# Mutations in a minibinder designed against a NUDIX domain-containing protein

The target is a NUDIX domain-containing protein from Pseudomonadota. Its binding site spans strands, loops and short helical stretches, and mixes aromatic and aliphatic side chains with charged ones. The starting minibinder has 63 residues, forming two helices and a long C-terminal loop.

Target sequence: MKYCPKCKAPITEQPIEGLKRQACSNHLCDFVFWNNPLPVVAVLIEYQEHILLARNQQWPAAMFSLITGFIECREDPLTAAVRETQEELGLKLELPSLIGIYNWPQMNQLIIAYSGKAEGELYLSAEIAEVKLIEPAKLRSWDFGVGPAVRDYLKASQATS

Starting binder: MTEIEKEIEELVDILADMVEDEDLDEELYNKLLRKLWKLMKENGLIPDQYQSPGGFRVLYKKN

Predicted structure:
């Protein structure tokens, strides 16, 4: 950020509350760029007794992931999870359950992850190239981004069997 | 196909094979997956934080 959105003065790096932060250089202006993490929902969708993963357009052919989306202005995370499932897949997400909340510092995102059973007939948005239905026993986790949510989902599933 | 695109495709193929293996080396898998993510990001293939929600993915073989 180069210029203050309140007064257009240059932004400089300043010590604020124990950290170096970008803030307005005009001493009459109190603007601080807090650079809060962007809120993201991730949805682990159970569909037809499988886990539904999706590949976006322009991704490599073997890359599939959870449904993800930004939480909109004034929107609850649970509402965002339902909305993204409908928008991207045309499916109705039933009784979503929180998996957990995960920081992804490399992208400055805060990921709020849900699982839920989806019902209906698939209708893919223009952003989705294809979906893949994975047997739960074959679902693998990884350790960054949305991966920790998959790990926690799998642990919870094993504990209830 | 560029040299970068070839490297990405090869790495994707390696990762897709690894995830199907019952004896998955999780440490190596995650190391290579981070390498793939970094390679794609450095070459403009992953949009920035404002355009790419939750931005990285599990790899499975194409049907």
């Amino acid at each position: 950020m180069k210029y203050c959105p309140k007064c257009k003065a240059p932004i400089t790096e300043q010590p604020i509350e124990g950290l170096k932060r970008q803030a307005c250089s005009n001493h009459l202006c109190d603007f601080v760029f807090w650079n809060n993490p962007l809120p993201v929902v991730a949805v682990l969708i159970e569909y037809q007794e499988h886990i539904l993963l999706a590949r976006n357009q322009q991704w490599p052919a073997a890359m599939f992931s959870l449904i993800t989306g930004f939480i909109e202005c004034r929107e609850d995370p649970l509402t965002a999870a339902v909305r993204e499932t409908q928008e991207e897949l045309g499916l109705k997400l039933e009784l979503p359950s929180l998996i957990g909340i995960y920081n992804w510092p490399q992208m400055n995102q805060l990921i709020i992850a849900y699982s839920g059973k989806a019902e209906g007939e698939l209708y893919l948005s223009a952003e989705i190239a294809e979906v893949k239905l994975i047997e739960p026993a074959k679902l693998r986790s990884w350790d960054f981004g949305v991966g920790p949510a998959v790990r926690d989902y799998l642990k919870a599933s094993q504990a209830t069997s | 196909m560029t040299e970068i695109e070839k490297e990405i495709e090869e790495l994707v193929d390696i990762l897709a094979d690894m995830v199907e293996d019952e004896d998955l080396d999780e440490e190596l898998y995650n190391k290579l997956l981070r390498k793939l993510w970094k390679l794609m990001k450095e070459n403009g293939l992953i949009p920035d934080q404002y355009q790419s929600p939750g931005g990285f993915r599990v790899l499975y073989k194409k049907n």

All structures and effects on binding described here are computed predictions, not measurements. Each design is made from the current lead, initially the starting binder, and compared with it.

## 1. K62E

Binder Lys62, near the C-terminus, rests against target Ala61. The complex bearing K62E is predicted to be about as tight as that of the current lead, which is retained. Glu62 finds no stable partner, suggesting that the lysine's contact contributes little.

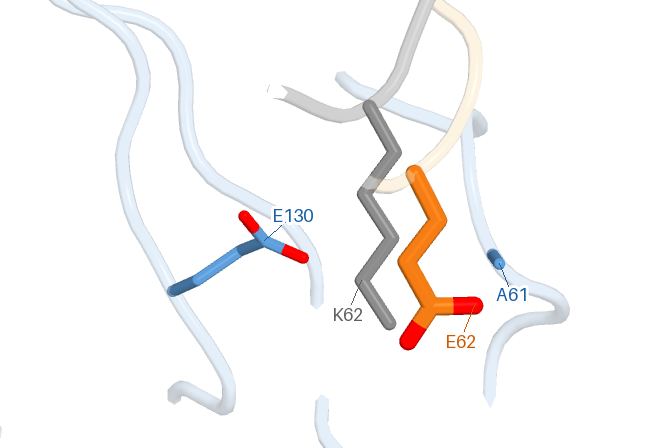
K62E near target Ala61 and Glu130, with the old side chain in gray, the new one in orange and target residues in blue. These views use one predicted model apiece and draw its polar contacts as dashes; only those that persist from model to model count as bonds in the text.

## 2. L33M and Y60E

Leu33, in binder helix 2, contacts target Trp142 and Phe144. Binder Tyr60, in the terminal loop, lies against target Leu53, Lys132 and Ile134 and hydrogen-bonds to the backbones of Ala62 and Arg140. With L33M and Y60E, predicted binding is weaker, and the pair is dropped. The variant cannot be placed reliably on the target. A charge beside hydrophobic residues could be costly, as could a more flexible side chain at 33, but the effects are not separated.

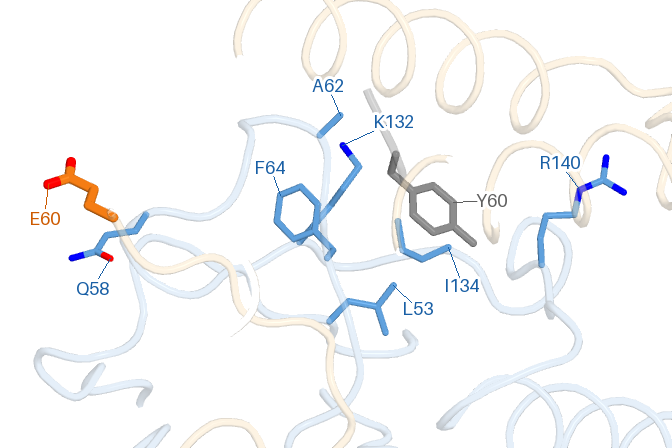
Y60E, laid onto the earlier design's pose, near target Leu53, Lys132, Ile134 and Arg140.

## 3. L59V

Binder Leu59, in the loop, touches target Met63. Next to the current lead, the L59V variant is expected to bind equally well, and it is not adopted. Valine touches neighboring Ala62 instead, apparently trading one small nonpolar contact for another.

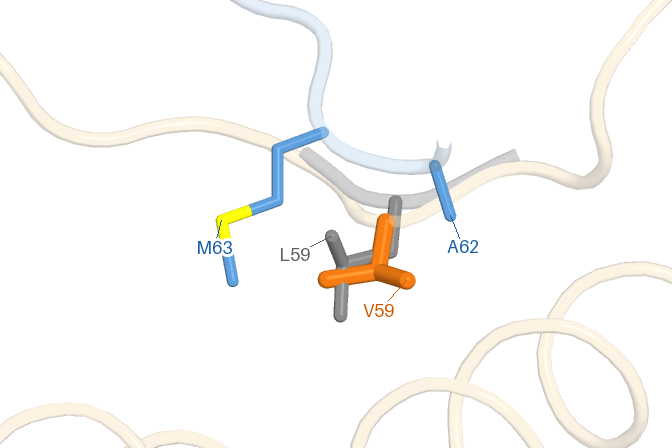
L59V beside target Ala62 and Met63.

## 4. Y50M

Binder Tyr50, also in the loop, leans on target Leu38. In the model, Y50M probably leaves recognition intact, and the lead stands. Methionine only grazes target Phe70, so the ring's contact with Leu38 seems dispensable.

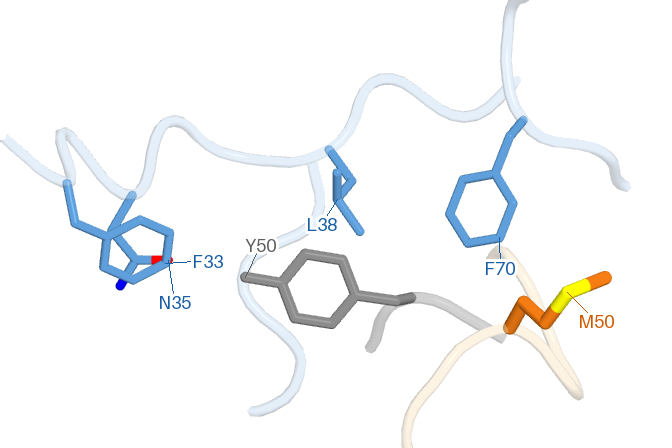
Y50M with target Phe33, Asn35, Leu38 and Phe70.

## 5. Y60S

Y60S removes the binder ring lying against target Leu53, Lys132 and Ile134. Predicted binding moves essentially nowhere, and Tyr60 stays. Serine retains only a backbone hydrogen bond to Lys132. New contacts elsewhere, including a backbone bond between binder Gly54 and target Val146, may compensate. Losing the ring is therefore unlikely to explain design 2 by itself.

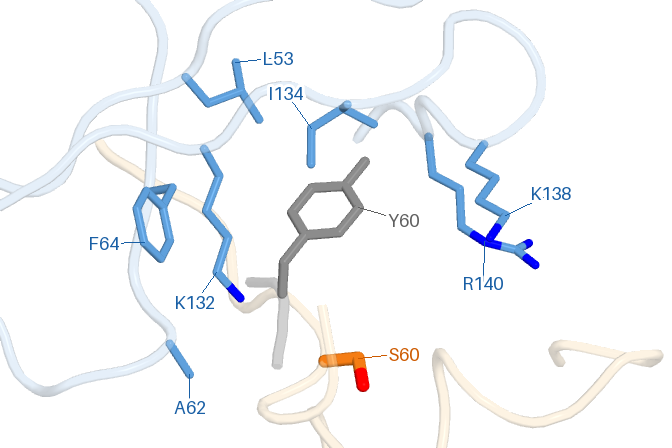
Y60S among target Leu53, Ala62, Lys132, Ile134 and Arg140.

## 6. V12L and P53A

Val12, in binder helix 1, contacts target Pro60 and Ala62. Binder Pro53, in the loop, sits against target Val40, Gly69 and Phe70, with a backbone hydrogen bond to Thr68. The V12L and P53A variant is predicted to be on par with the current lead and is not kept. Leu12 touches Pro60 and Met63, while Ala53 preserves the proline's contacts, suggesting that a small nonpolar residue suffices there.

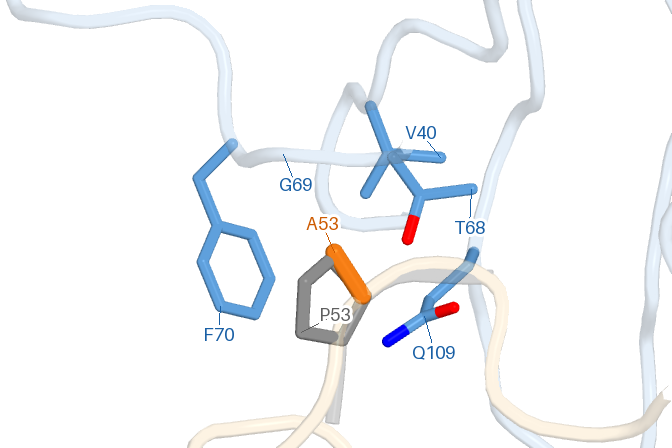
P53A against target Val40, Thr68, Gly69 and Phe70.

## 7. D21I and Q49E

Binder Asp21, between the helices, makes a backbone hydrogen bond to target Arg140. Binder Gln49, in the terminal loop, makes one to target Gln109 and touches Leu38 and Met107. The complex bearing D21I and Q49E is predicted to be no tighter or looser, leaving the lead unchanged. All these contacts survive, plausibly because the bonds use backbone atoms and glutamate resembles glutamine in shape.

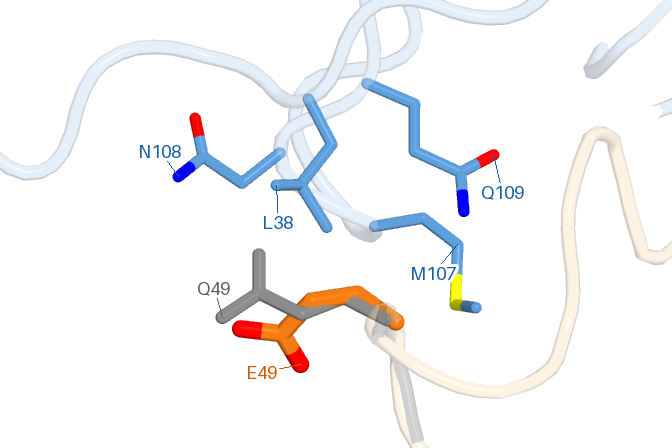
Q49E beside target Leu38, Met107 and Gln109.

## 8. L33I, F56Y, R57Y and L59K

Binder Leu33 meets target Trp142 and Phe144. In the binder's loop, Phe56 contacts target Met63, Trp104 and Phe144, Arg57 lies along Trp59, Met63, Phe64 and Ser65, and Leu59 touches Met63. With all four mutated, modelled binding is looser, and the set is discarded. No dependable arrangement of the complex emerges. Added polarity at 56 and 59 or a rigid ring at 57 may suit this largely nonpolar surface poorly, though no cause is isolated.

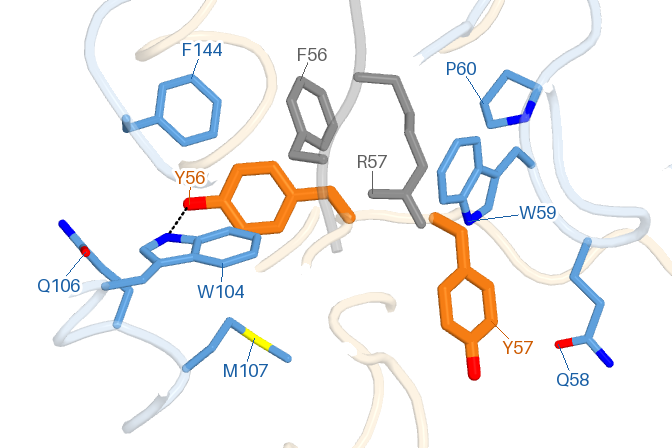
F56Y and R57Y near target Trp59, Pro60, Trp104 and Phe144.

## 9. V12L, W37H, P53M and G54M

Binder Val12 touches target Pro60 and Ala62, and Trp37, in binder helix 2, meets target Trp104, Gln106, Met107 and Phe144. Binder Pro53 rests on target Val40, Gly69 and Phe70, while Gly54 bonds through its backbone to Gln109. Next to the current lead, this variant is expected to bind worse and is set aside. Its position on the target is uncertain. Since V12L was tolerated in design 6, suspicion falls on the smaller, more polar ring at 37 or on crowding by the methionines.

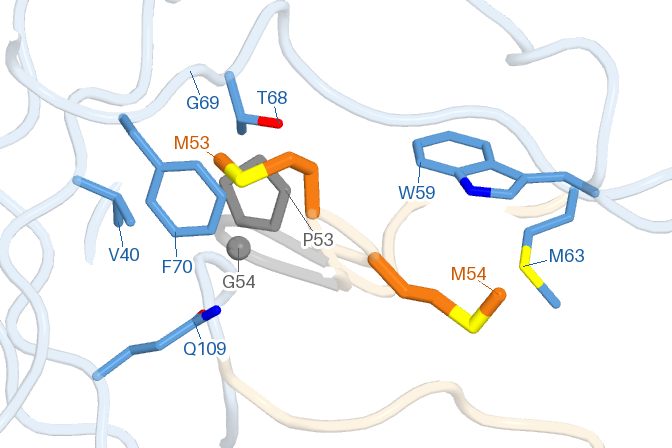
P53M and G54M near target Val40, Thr68, Phe70 and Gln109.

## 10. W37M and V58W

Binder Trp37 occupies the patch around target Trp104 and Phe144. Binder Val58, in the loop, pairs its backbone with target Phe64 and touches Trp142. In the model, W37M with V58W probably impairs recognition, so neither is kept. The binder again has no trustworthy placement. Losing the ring at 37 could weaken packing, and tryptophan may be too bulky at 58.

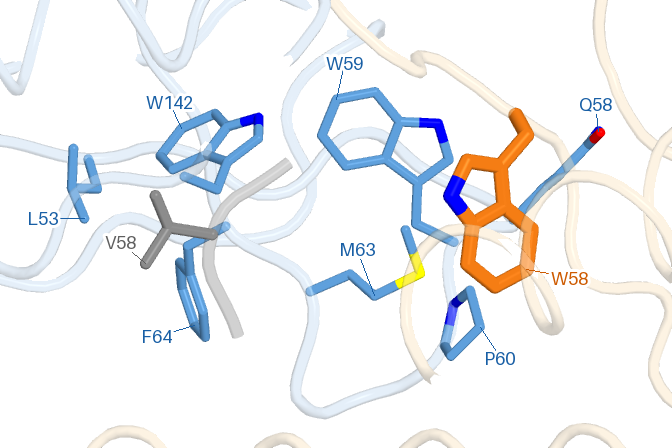
V58W, laid onto the earlier design's pose, near target Met63, Phe64 and Trp142.

## 11. R57G

Binder Arg57 stretches along target Trp59, Met63, Phe64 and Ser65 without forming a salt bridge. R57G pushes predicted binding upward, and this design becomes the current lead. Glycine only brushes target Met63, Phe64, Ser65 and Trp142, so added contact does not explain the gain. Removing a bulky, unpaired charge may let the loop settle more comfortably, which would also fit the result with tyrosine in design 8.

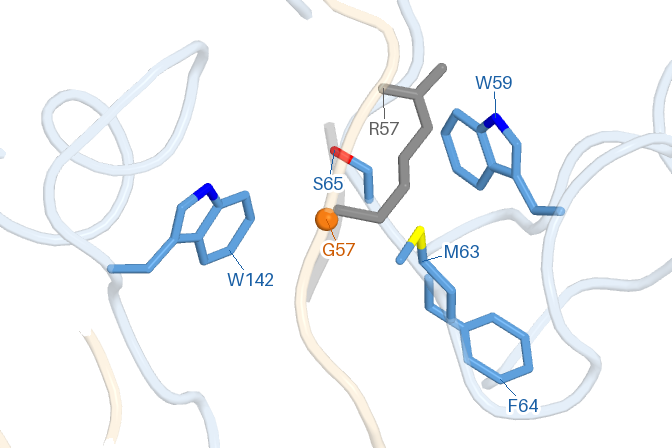
R57G beside target Trp59, Met63, Phe64, Ser65 and Trp142.

## 12. L36V, W37I, K41F and P53N

In binder helix 2, Leu36 and Lys41 lightly touch target Met63 and Met107, respectively, and Trp37 fills the patch around target Trp104. Binder Pro53 contacts target Val40, Gly69 and Phe70. The variant is predicted to bind more loosely than the current lead and is dropped.

Val36 has no lasting contact, and Ile37 reaches only target Met63 and Phe144, although Phe41 picks up Gln106 and Met107. Asn53 adds hydrogen bonds to target Thr68 but gives up Val40 and Phe70. The new bonds may not repay the lost hydrophobic packing.

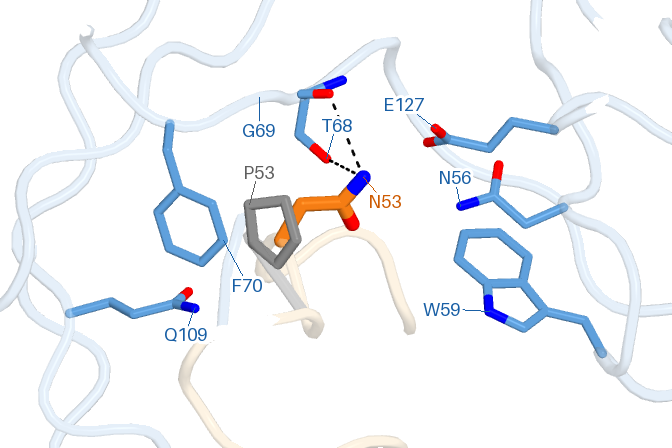
P53N with target Thr68, Gly69, Phe70 and Gln109.

## 13. V19S, S52E, V58T and K62E

Val19, in binder helix 1, contacts target Arg140. In the binder's loop, Ser52 bonds through its backbone to target Gln109, Val58 meets Phe64 and Trp142, and Lys62 touches Ala61. The complex bearing these four mutations is predicted to be tighter, and all are carried into the new lead.

Ser19 largely releases Arg140, while Thr58 hydrogen-bonds to it and keeps the valine's contacts. Threonine offers the same branched shape with an added hydroxyl. Glu52 adds a hydrogen bond to target Asn56, and Glu62 forms a salt bridge with target Lys132, though near the like-charged Glu130. These polar contacts may account for the gain, but none is isolated, and K62E alone was neutral in design 1.

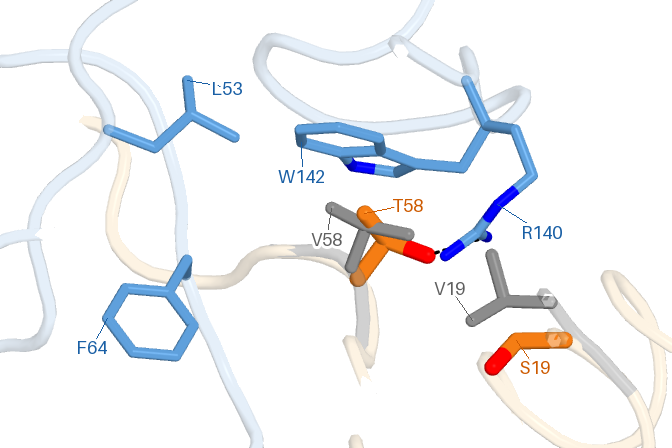
V58T and V19S with target Leu53, Phe64, Arg140 and Trp142.

## 14. L24A, Y29H, L33Y and Y60L

Binder Leu24, between the helices, and Tyr29, in helix 2, skim target Arg140, and Leu33 contacts Trp142 and Phe144. Binder Tyr60 now lies against target Leu53, Phe64, Lys132, Ile134 and Arg140. With these mutations, predicted binding is far weaker, and the lead is retained.

Ala24 still skims Arg140, but His29 loses contact. Tyr33 loses Trp142, Leu60 loses Leu53 and Arg140, and binder Asn30 no longer bonds to target Asp143. Because serine was tolerated at 60 in an earlier lead, disruption around position 33 is a plausible contributor.

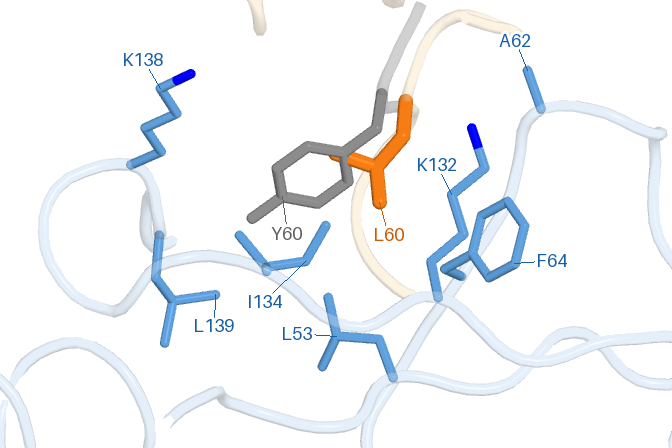
Y60L among target Leu53, Phe64, Lys132 and Ile134.

## 15. W37Y and P47G

Binder Trp37 contacts target Trp104, Gln106, Met107 and Phe144, while Pro47, in the binder's loop, just reaches Met107. Next to the current lead, the W37Y and P47G variant is expected to bind better, and it takes over as lead.

Tyrosine keeps all those partners except Gln106, and Gly47 grazes target Gln58 and Met107. Binder Glu52 now rests against target Trp59, and binder Gly54 pairs its backbone with target Val146. Tyrosine may preserve the aromatic packing while glycine lets the loop adjust, though credit cannot be divided.

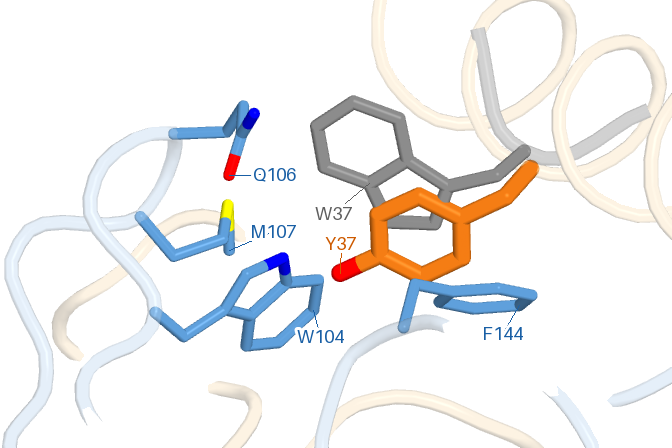
W37Y with target Trp104, Gln106, Met107 and Phe144.

## 16. Y37H, Q49I, G55V and K61Y

Binder Tyr37 contacts target Trp104, Met107 and Phe144, and Gln49 touches Met107 and bonds to Gln109. Further along the binder's loop, Gly55 skims target Trp59, Ser65 and Trp104, and Lys61 skims Ala62. In the model, these mutations probably impair recognition severely, and none is kept.

His37 retains the same partners, and Tyr61 gains several, including target Ile134 and Arg140. However, Ile49 loses the Gln109 bond, Val55 presses on target Thr68, and the Glu52 contacts with target Trp59 and the Gly54 bond to target Val146 disappear. The branched side chains may distort the loop, and histidine may be a poorer hydrophobic partner.

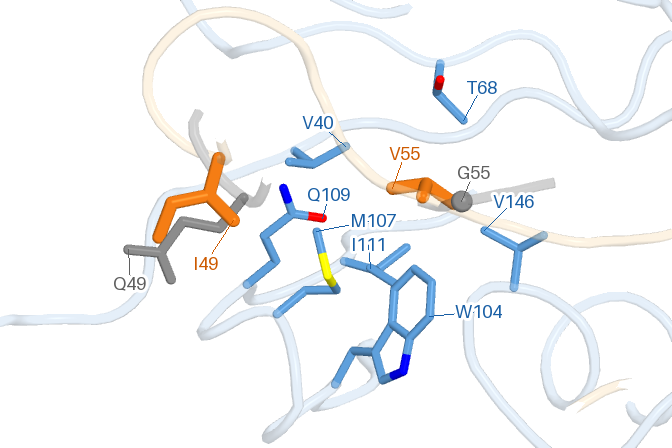
Q49I and G55V near target Thr68, Trp104, Met107, Gln109 and Val146.

## 17. I46T

Binder Ile46, early in the terminal loop, lightly touches target Gln58 and Trp59. I46T pushes predicted binding downward and is not adopted. Threonine makes no persistent contact, binder Glu52 no longer rests against target Trp59, and binder Gly54 loses its bond to target Val146. Isoleucine may support the loop's shape more than its slight contact suggests.

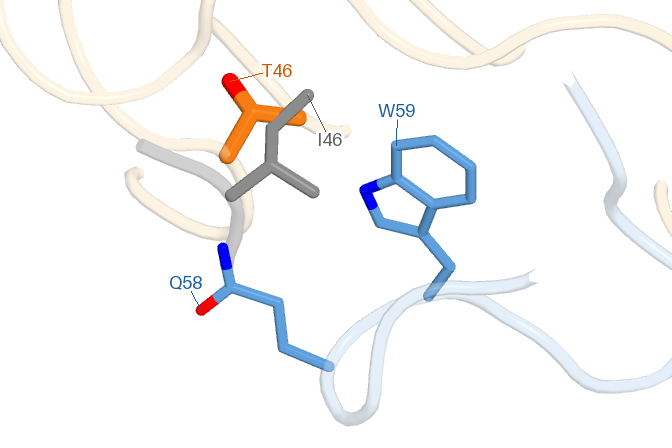
I46T near target Gln58 and Trp59.

## What the predictions favor

The best design is design 15, which carries V19S, W37Y, P47G, S52E, R57G, V58T and K62E. It is predicted to bind far better than the starting binder, with a confidently modelled interface.

Final binder: MTEIEKEIEELVDILADMSEDEDLDEELYNKLLRKLYKLMKENGLIGDQYQEPGGFGTLYKEN

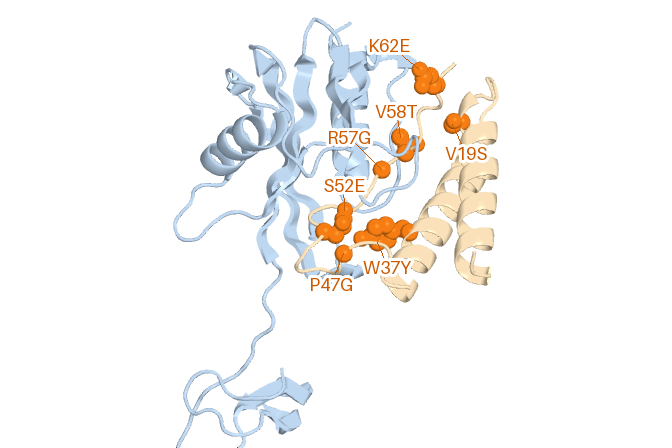
The final complex, with the target in pale blue, the binder in pale orange and side chains that differ from the start as orange spheres.

On binder helix 2, the predictions favor Leu33 against target Trp142 and Phe144, and a large aromatic residue, here Tyr37, against Trp104, Met107 and Phe144. Binder Asn30 and Arg34 add a hydrogen bond and a salt bridge to target Asp143. Every design replacing Leu33, or placing histidine, methionine or isoleucine at 37, fares worse, although always alongside other mutations.

The binder's loop supplies backbone hydrogen bonds to target Ala62, Phe64, Thr68, Gln109 and Val146. The predictions favor a small nonpolar residue at binder position 53, glycine at 54, 55 and 57, Phe56 against target Met63 and Phe144, and a compact branched residue at 58. Binder Glu52 hydrogen-bonds to target Gln58 and Trp59. Positions 50, 59, 60 and 62 each tolerate a single substitution in the starting binder.

Only R57G and I46T shift predicted binding on their own, arguing for glycine at 57 and for keeping hydrophobic Ile46. More tentatively, the predictions discourage crowding binder positions 53 to 55 and 58, or trading hydrophobic packing and backbone bonds for extra contacts elsewhere.